# Mutating a minibinder against a PadR family transcriptional regulator

The target was a PadR family transcriptional regulator from the Terrabacteria group.

Target sequence: MADARLLLLVSLSDGPKHGYAIQADIESFSATRLGPGTLYGALSSLERDGLIQALPVDQRRRPYQITRIGREQLRQQLDELERIRQRVTSAVT

Starting binder sequence: PSKEEIKKILFEAVDEVVKKYGKEGDYEKMQELLFEALKKIEEKNGVSEFDIMDVHWAIMDVVREAKKGMSPEEFVKKAKEAIEEALSQ

Every structure and binding outcome described here was predicted by computation, and none was measured.

## 1. p.Met53Thr

Replacing Met53 in binder helix 3 with the shorter, branched threonine was disfavored by the calculation. Neither this design nor the starting one could be placed reliably on the target, so no contacts explained the result. The starting design remained the incumbent.

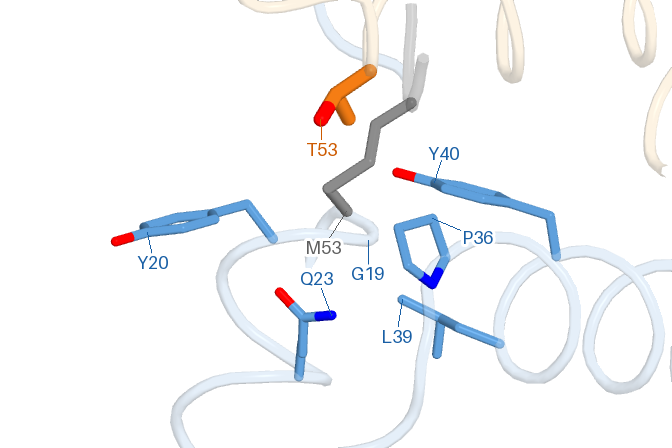
The p.Met53Thr site, with the old side chain gray, the new one orange and target residues, including Tyr20, Pro36 and Tyr40, blue. Only one of the repeated predictions is pictured each time, with dashes for its possible hydrogen bonds; some don't hold up in repeat predictions, and the text doesn't count them.

## 2. p.Phe35Trp

Predicted binding was weaker with p.Phe35Trp, which enlarged an aromatic side chain in binder helix 2. The binding geometry was uncertain before and after, leaving the cause unknown.

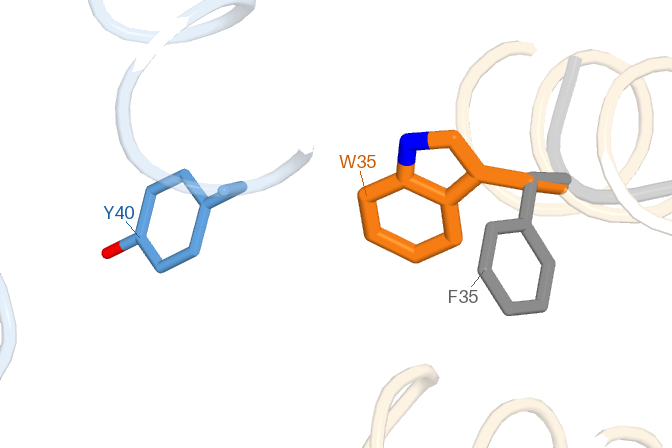
The p.Phe35Trp site and target Tyr40, with the old binder overlaid on the new pose.

## 3. p.Glu42Asp and p.Arg64Gln

Together, these mutations were expected to reduce affinity. One shortened an acid in binder helix 2 and the other removed a positive charge from helix 3, but there was no dependable complex in which to interpret either.

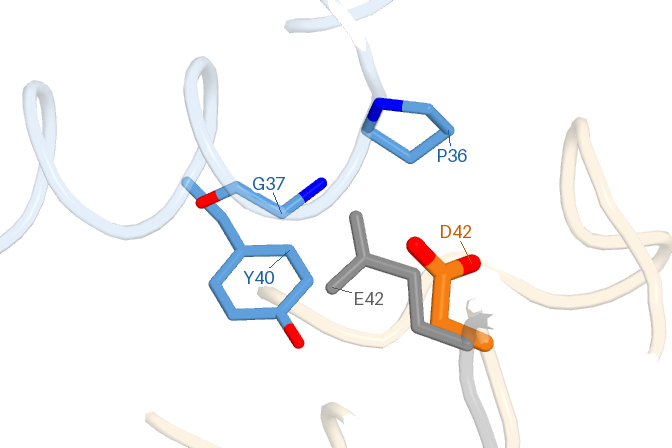
The p.Glu42Asp site and target Pro36, Gly37 and Tyr40, with the old binder overlaid on the new pose.

## 4. p.Phe35Asn and p.Ile52Val

The calculation disfavored combining p.Phe35Asn with p.Ile52Val in helix 3. Both removed hydrophobic surface from the binder, though its unresolved placement gave no way to tell whether that mattered.

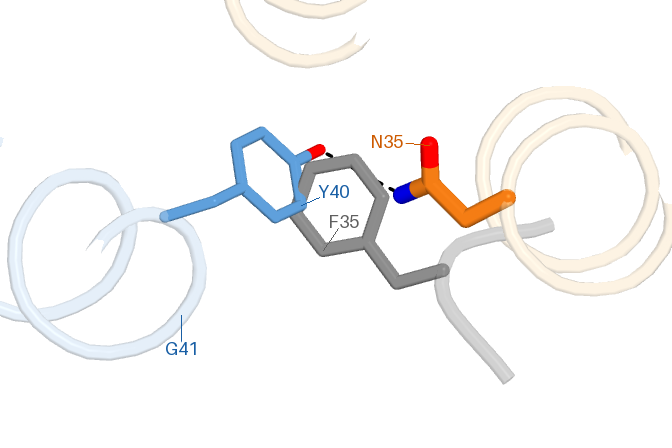
The p.Phe35Asn site with target Tyr40 and Gly41.

## 5. p.Glu49Leu

Exchanging Glu49 in binder helix 3 for leucine was predicted to diminish binding. A hydrocarbon took the place of a negative charge, and the docking remained too uncertain to identify partners for either.

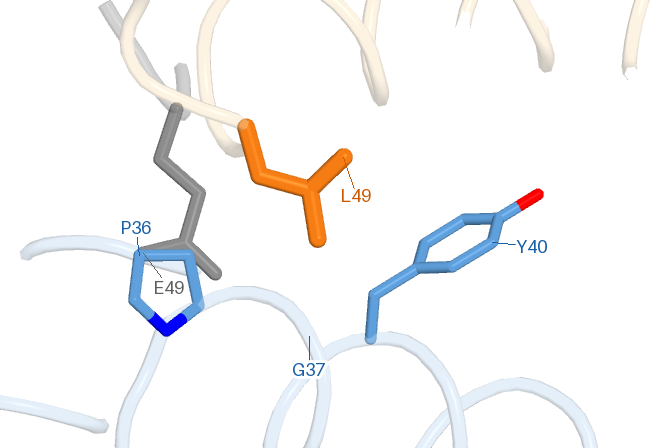
The p.Glu49Leu site and target Pro36, Gly37 and Tyr40, with the old binder overlaid on the new pose.

## 6. p.Glu49Met and p.Arg64Tyr

This design, which swapped two charged residues of binder helix 3 for methionine and tyrosine, had weaker predicted binding. It offered no trustworthy interface to inspect, and the starting sequence was still the incumbent.

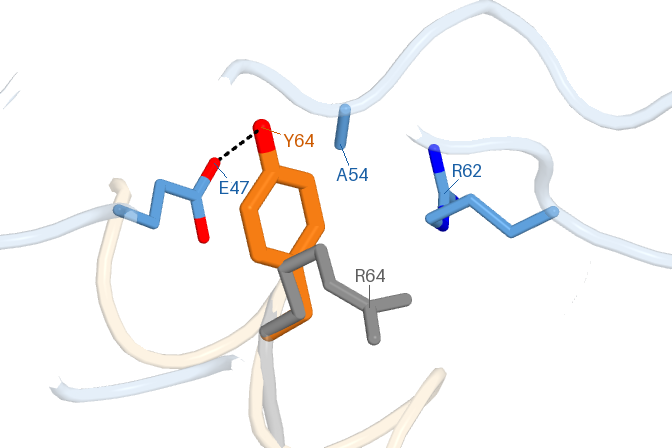
The p.Arg64Tyr site and target Glu47, Ala54 and Arg62, with the old binder overlaid on the new pose.

## 7. p.Glu28Ser and p.Phe50Ile

This pair was expected to enhance affinity, and the design became the incumbent. A well-defined complex now emerged, in which the backbone of binder Ile50, in helix 3, hydrogen-bonded to target Tyr20. Binder Ser28, in helix 2, had no consistent target partner, but the gain could not be assigned to either mutation alone.

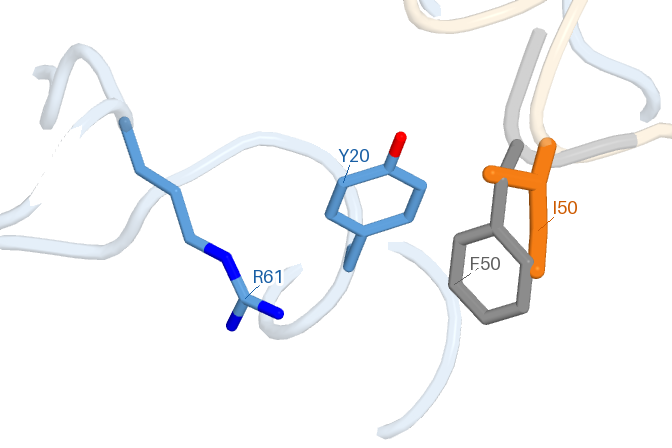
The p.Phe50Ile site with target Tyr20 and Arg61.

## 8. p.Met53Val

Predicted binding was far weaker with p.Met53Val. The incumbent's Met53 nestled against target Tyr20, Gln23, Pro36 and Tyr40, whereas valine left the binder without a reliable placement. A short, beta-branched residue probably could not reach across that surface and suited the helix less well, which would also fit the threonine result.

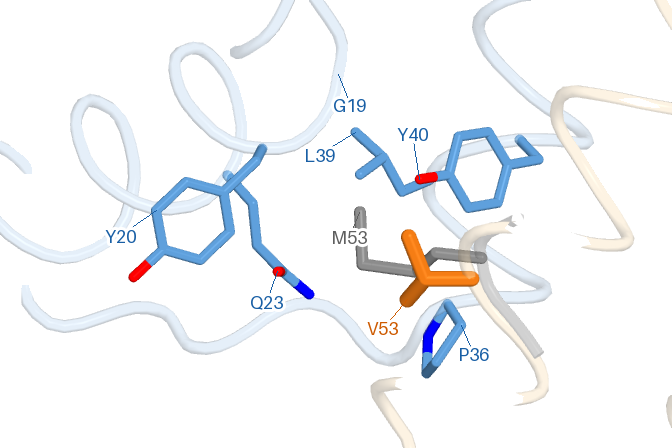
The p.Met53Val site with target residues including Tyr20, Gln23, Pro36 and Tyr40.

## 9. p.Glu49Lys and p.Asp61Asn

These helix 3 mutations were strongly disfavored by the calculation. Binder Glu49 had formed a salt bridge with target Arg33, hydrogen-bonded to Gln23 and touched Pro36, while binder Asp61 had paired with target Arg62. Afterwards the complex was poorly defined. Reversing one charge and neutralizing another plausibly spoiled the match to those arginines, in unknown proportions.

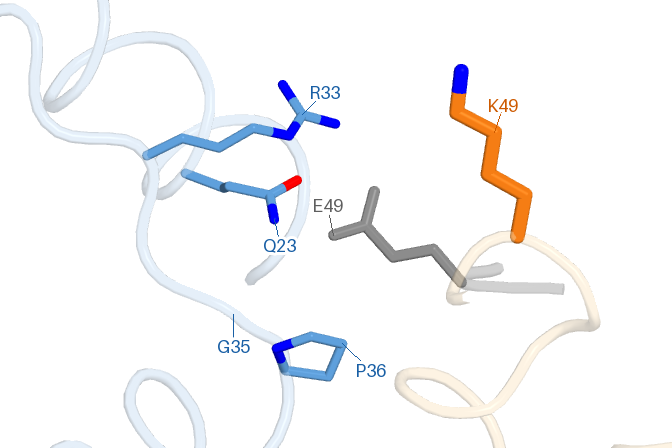
The p.Glu49Lys site and target Gln23, Arg33 and Pro36, with the variant overlaid on the earlier pose.

## 10. p.Phe35His and p.Met60Ser

The combination was predicted to diminish binding. Binder Phe35 had rested against target Tyr40, and Met60, in binder helix 3, had lain across target Tyr40, Leu43, Ser44 and Tyr64. With smaller, more polar replacements the docking became uncertain, perhaps because nonpolar packing was lost at one or both sites.

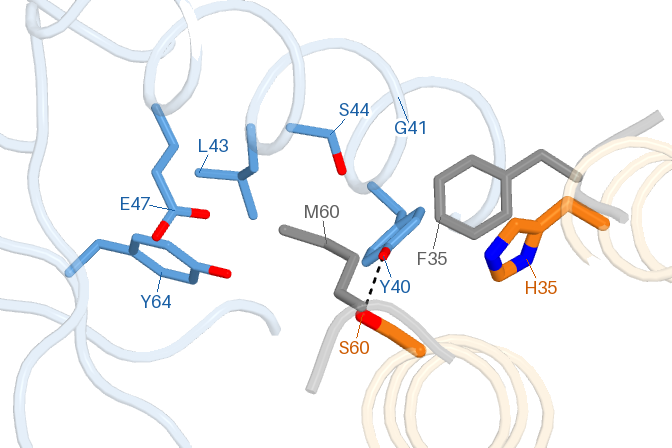
The p.Met60Ser and p.Phe35His sites with target residues including Tyr40, Leu43, Ser44 and Tyr64.

## 11. p.Ile50Asp

The calculation favored p.Ile50Asp, and it was carried forward alongside Ser28. Binder Asp50 kept the backbone hydrogen bond to target Tyr20, and binder Met53 gained contact with target Leu39. The carboxylate itself found no new partner, so the contacts explained the improvement only partly.

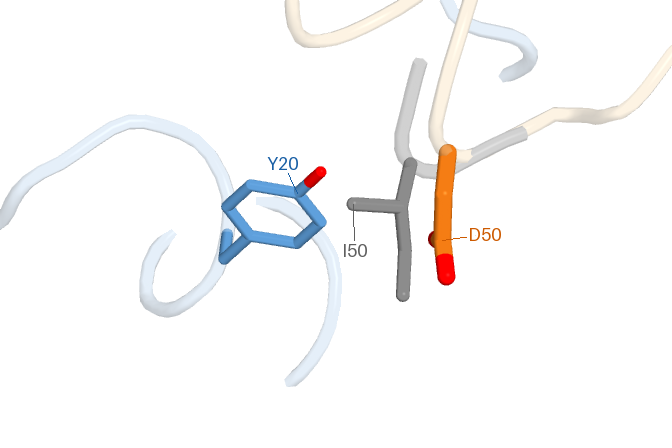
The p.Ile50Asp site with target Tyr20.

## 12. p.Asp50Glu

Lengthening binder Asp50 to glutamate was expected to reduce affinity. Glu50 retained the backbone hydrogen bond and added packing against target Tyr20, while binder Arg64 gained a hydrogen bond to target Tyr64. However, binder Met53 lost touch with target Leu39. With charge unchanged, the longer side chain may have altered how the helix sat, and Asp50 was retained.

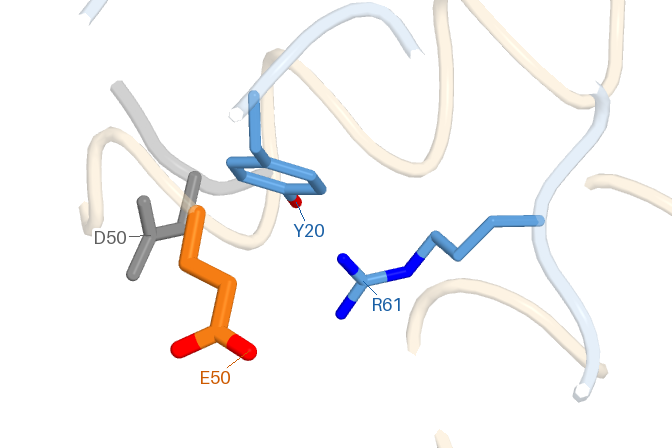
The p.Asp50Glu site with target Tyr20 and Arg61.

## 13. p.Asp61Ser

Predicted binding was weaker with serine at binder position 61. Asp61 had packed against target Arg62 and formed a salt bridge with it, but Ser61 made no lasting contact. Binder Met60 also lost target Leu43. New contacts from binder Met53 to target Gly19 and from binder Trp57 to target Tyr64 apparently did not compensate.

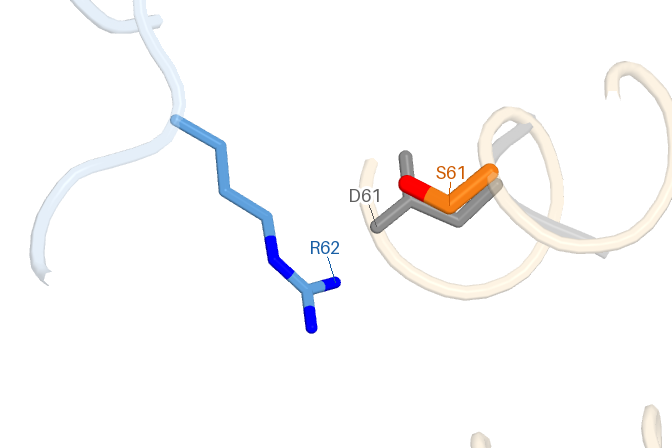
The p.Asp61Ser site with target Arg62.

## 14. p.Phe35Val and p.Ile52Arg

This design was expected to reduce affinity sharply. Binder Phe35 and Ile52 had leaned on target Tyr40 and Pro36, respectively, and the variant no longer docked convincingly. Losing the aromatic ring, putting a long cation beside the nonpolar proline, or both could have been responsible.

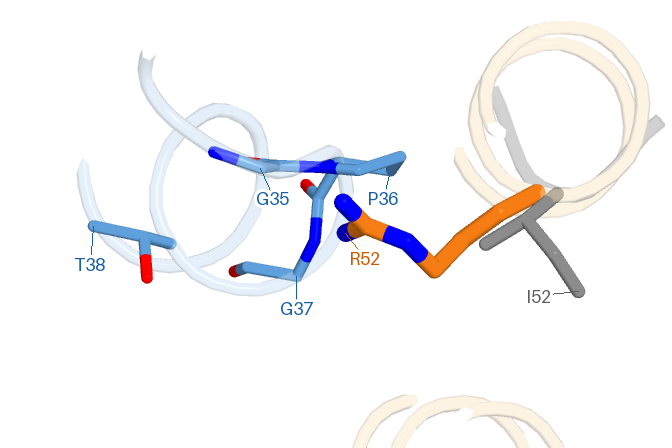
The p.Ile52Arg site and target Gly35 through Thr38, with the variant overlaid on the earlier pose.

## 15. p.Glu42Tyr

Tyrosine at binder position 42 was heavily disfavored by the calculation. Glu42 had sat against target Pro36, and after the mutation no dependable arrangement remained. The rigid ring may have fitted poorly there, although this could not be confirmed from contacts.

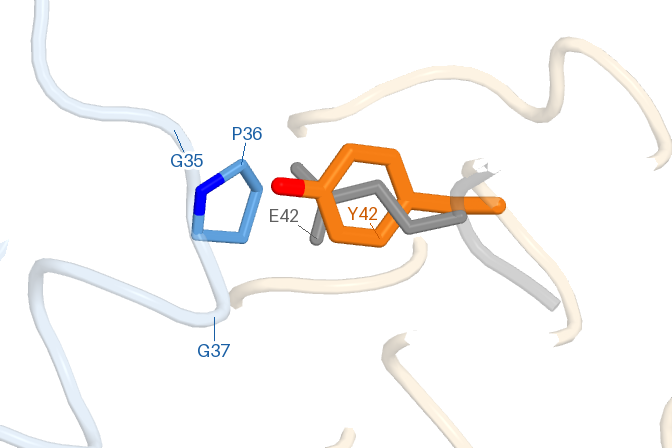
The p.Glu42Tyr site and target Gly35, Pro36 and Gly37, with the variant overlaid on the earlier pose.

## 16. p.Trp57Gln

This helix 3 mutation was predicted to boost binding greatly, making the design the new incumbent. Binder Trp57 had contacted only target Tyr40. Gln57 kept that contact, packed against target Arg61 and Arg62, and hydrogen-bonded to the backbone of Arg60 and Arg62.

A slender amide that both donates and accepts hydrogen bonds probably suited this target loop better than a bulky indole. The gain came even though binder Glu49 and Met53 both lost contact with target Gln23.

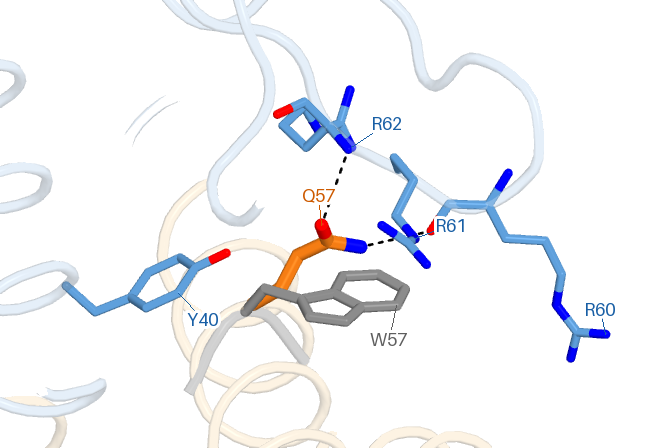
The p.Trp57Gln site with target Tyr40, Arg60, Arg61 and Arg62.

## 17. p.Phe35Lys and p.Asp50Phe

Predicted binding was much weaker with this pair. Binder Phe35 had covered target Tyr40 and Gly41, whereas Lys35 only grazed Gly41. Binder Phe50 preserved the backbone hydrogen bond and packing that Asp50 now made with target Tyr20.

Elsewhere, binder Gln31 lost its hydrogen bond to target Ser44, and binder Arg64 gained packing against target Glu47. The losses pointed toward position 35, but the mutations were not separated.

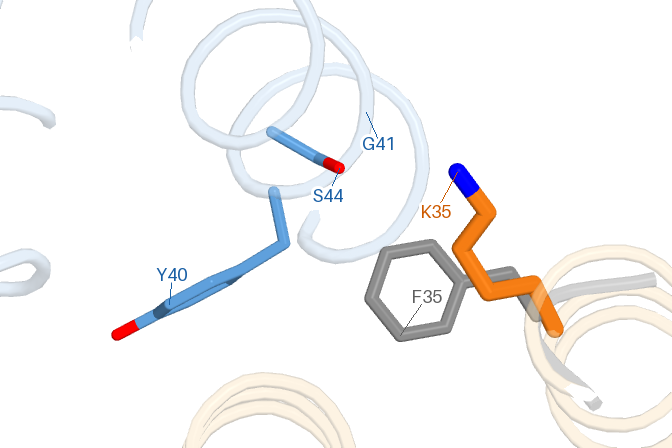
The p.Phe35Lys site with target Tyr40, Gly41 and Ser44.

## 18. p.Ile52Val and p.Glu85Arg

These mutations left predicted binding essentially unchanged, and the incumbent stayed. Binder Val52 met target Pro36 as isoleucine had. In binder helix 4, Arg85 gave up the salt bridge between Glu85 and target Arg60 and found no stable replacement. That pairing seemed dispensable, unless the two mutations offset each other.

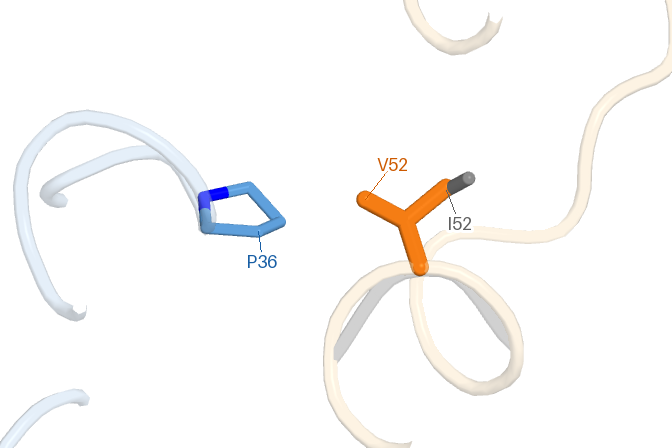
The p.Ile52Val site with target Pro36.

## The final design and what the target wants

Design 16 was the best overall, with far stronger predicted binding than the start. It carried p.Glu28Ser, p.Phe50Asp and p.Trp57Gln.

Final sequence: PSKEEIKKILFEAVDEVVKKYGKEGDYSKMQELLFEALKKIEEKNGVSEDDIMDVHQAIMDVVREAKKGMSPEEFVKKAKEAIEEALSQ

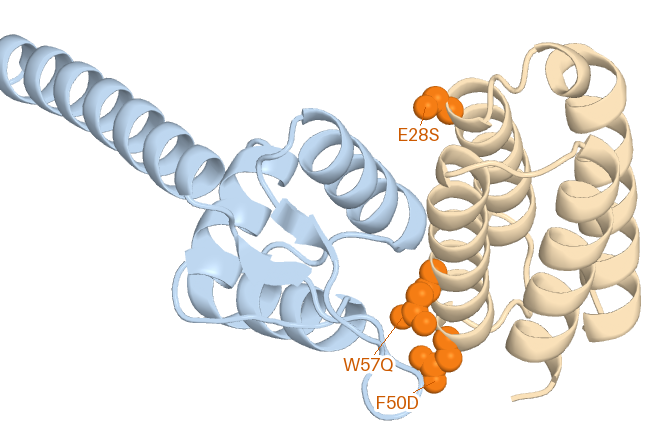
The final complex, with the target pale blue, the binder pale orange and side chains that differ from the start as orange spheres.

The predictions favored an interface built on binder helix 3. Long, flexible Met53 spanned target Gly19, Tyr20, Pro36, Leu39 and Tyr40, while binder Met60 covered target Leu43, Ser44, Glu47 and Tyr64. Binder Ile52 and His56, with Glu42 and aromatic Phe35 from helix 2, completed the packing around target Pro36 and Tyr40.

Around that core, the predictions favored glutamine at binder position 57 to engage the target loop's backbone, and aspartate over isoleucine or glutamate at 50. Acids at binder positions 49 and 61 matched target Arg33 and Arg62, and binder Arg64 matched target Glu47.

The mutations to avoid, by these predictions, were short branched residues at 53, tyrosine at 42, tryptophan at 35, and loss of the acid at 49 or 61. Smaller or polar residues at 35, arginine at 52 and serine at 60 were also suspect, although each was tried only alongside another mutation.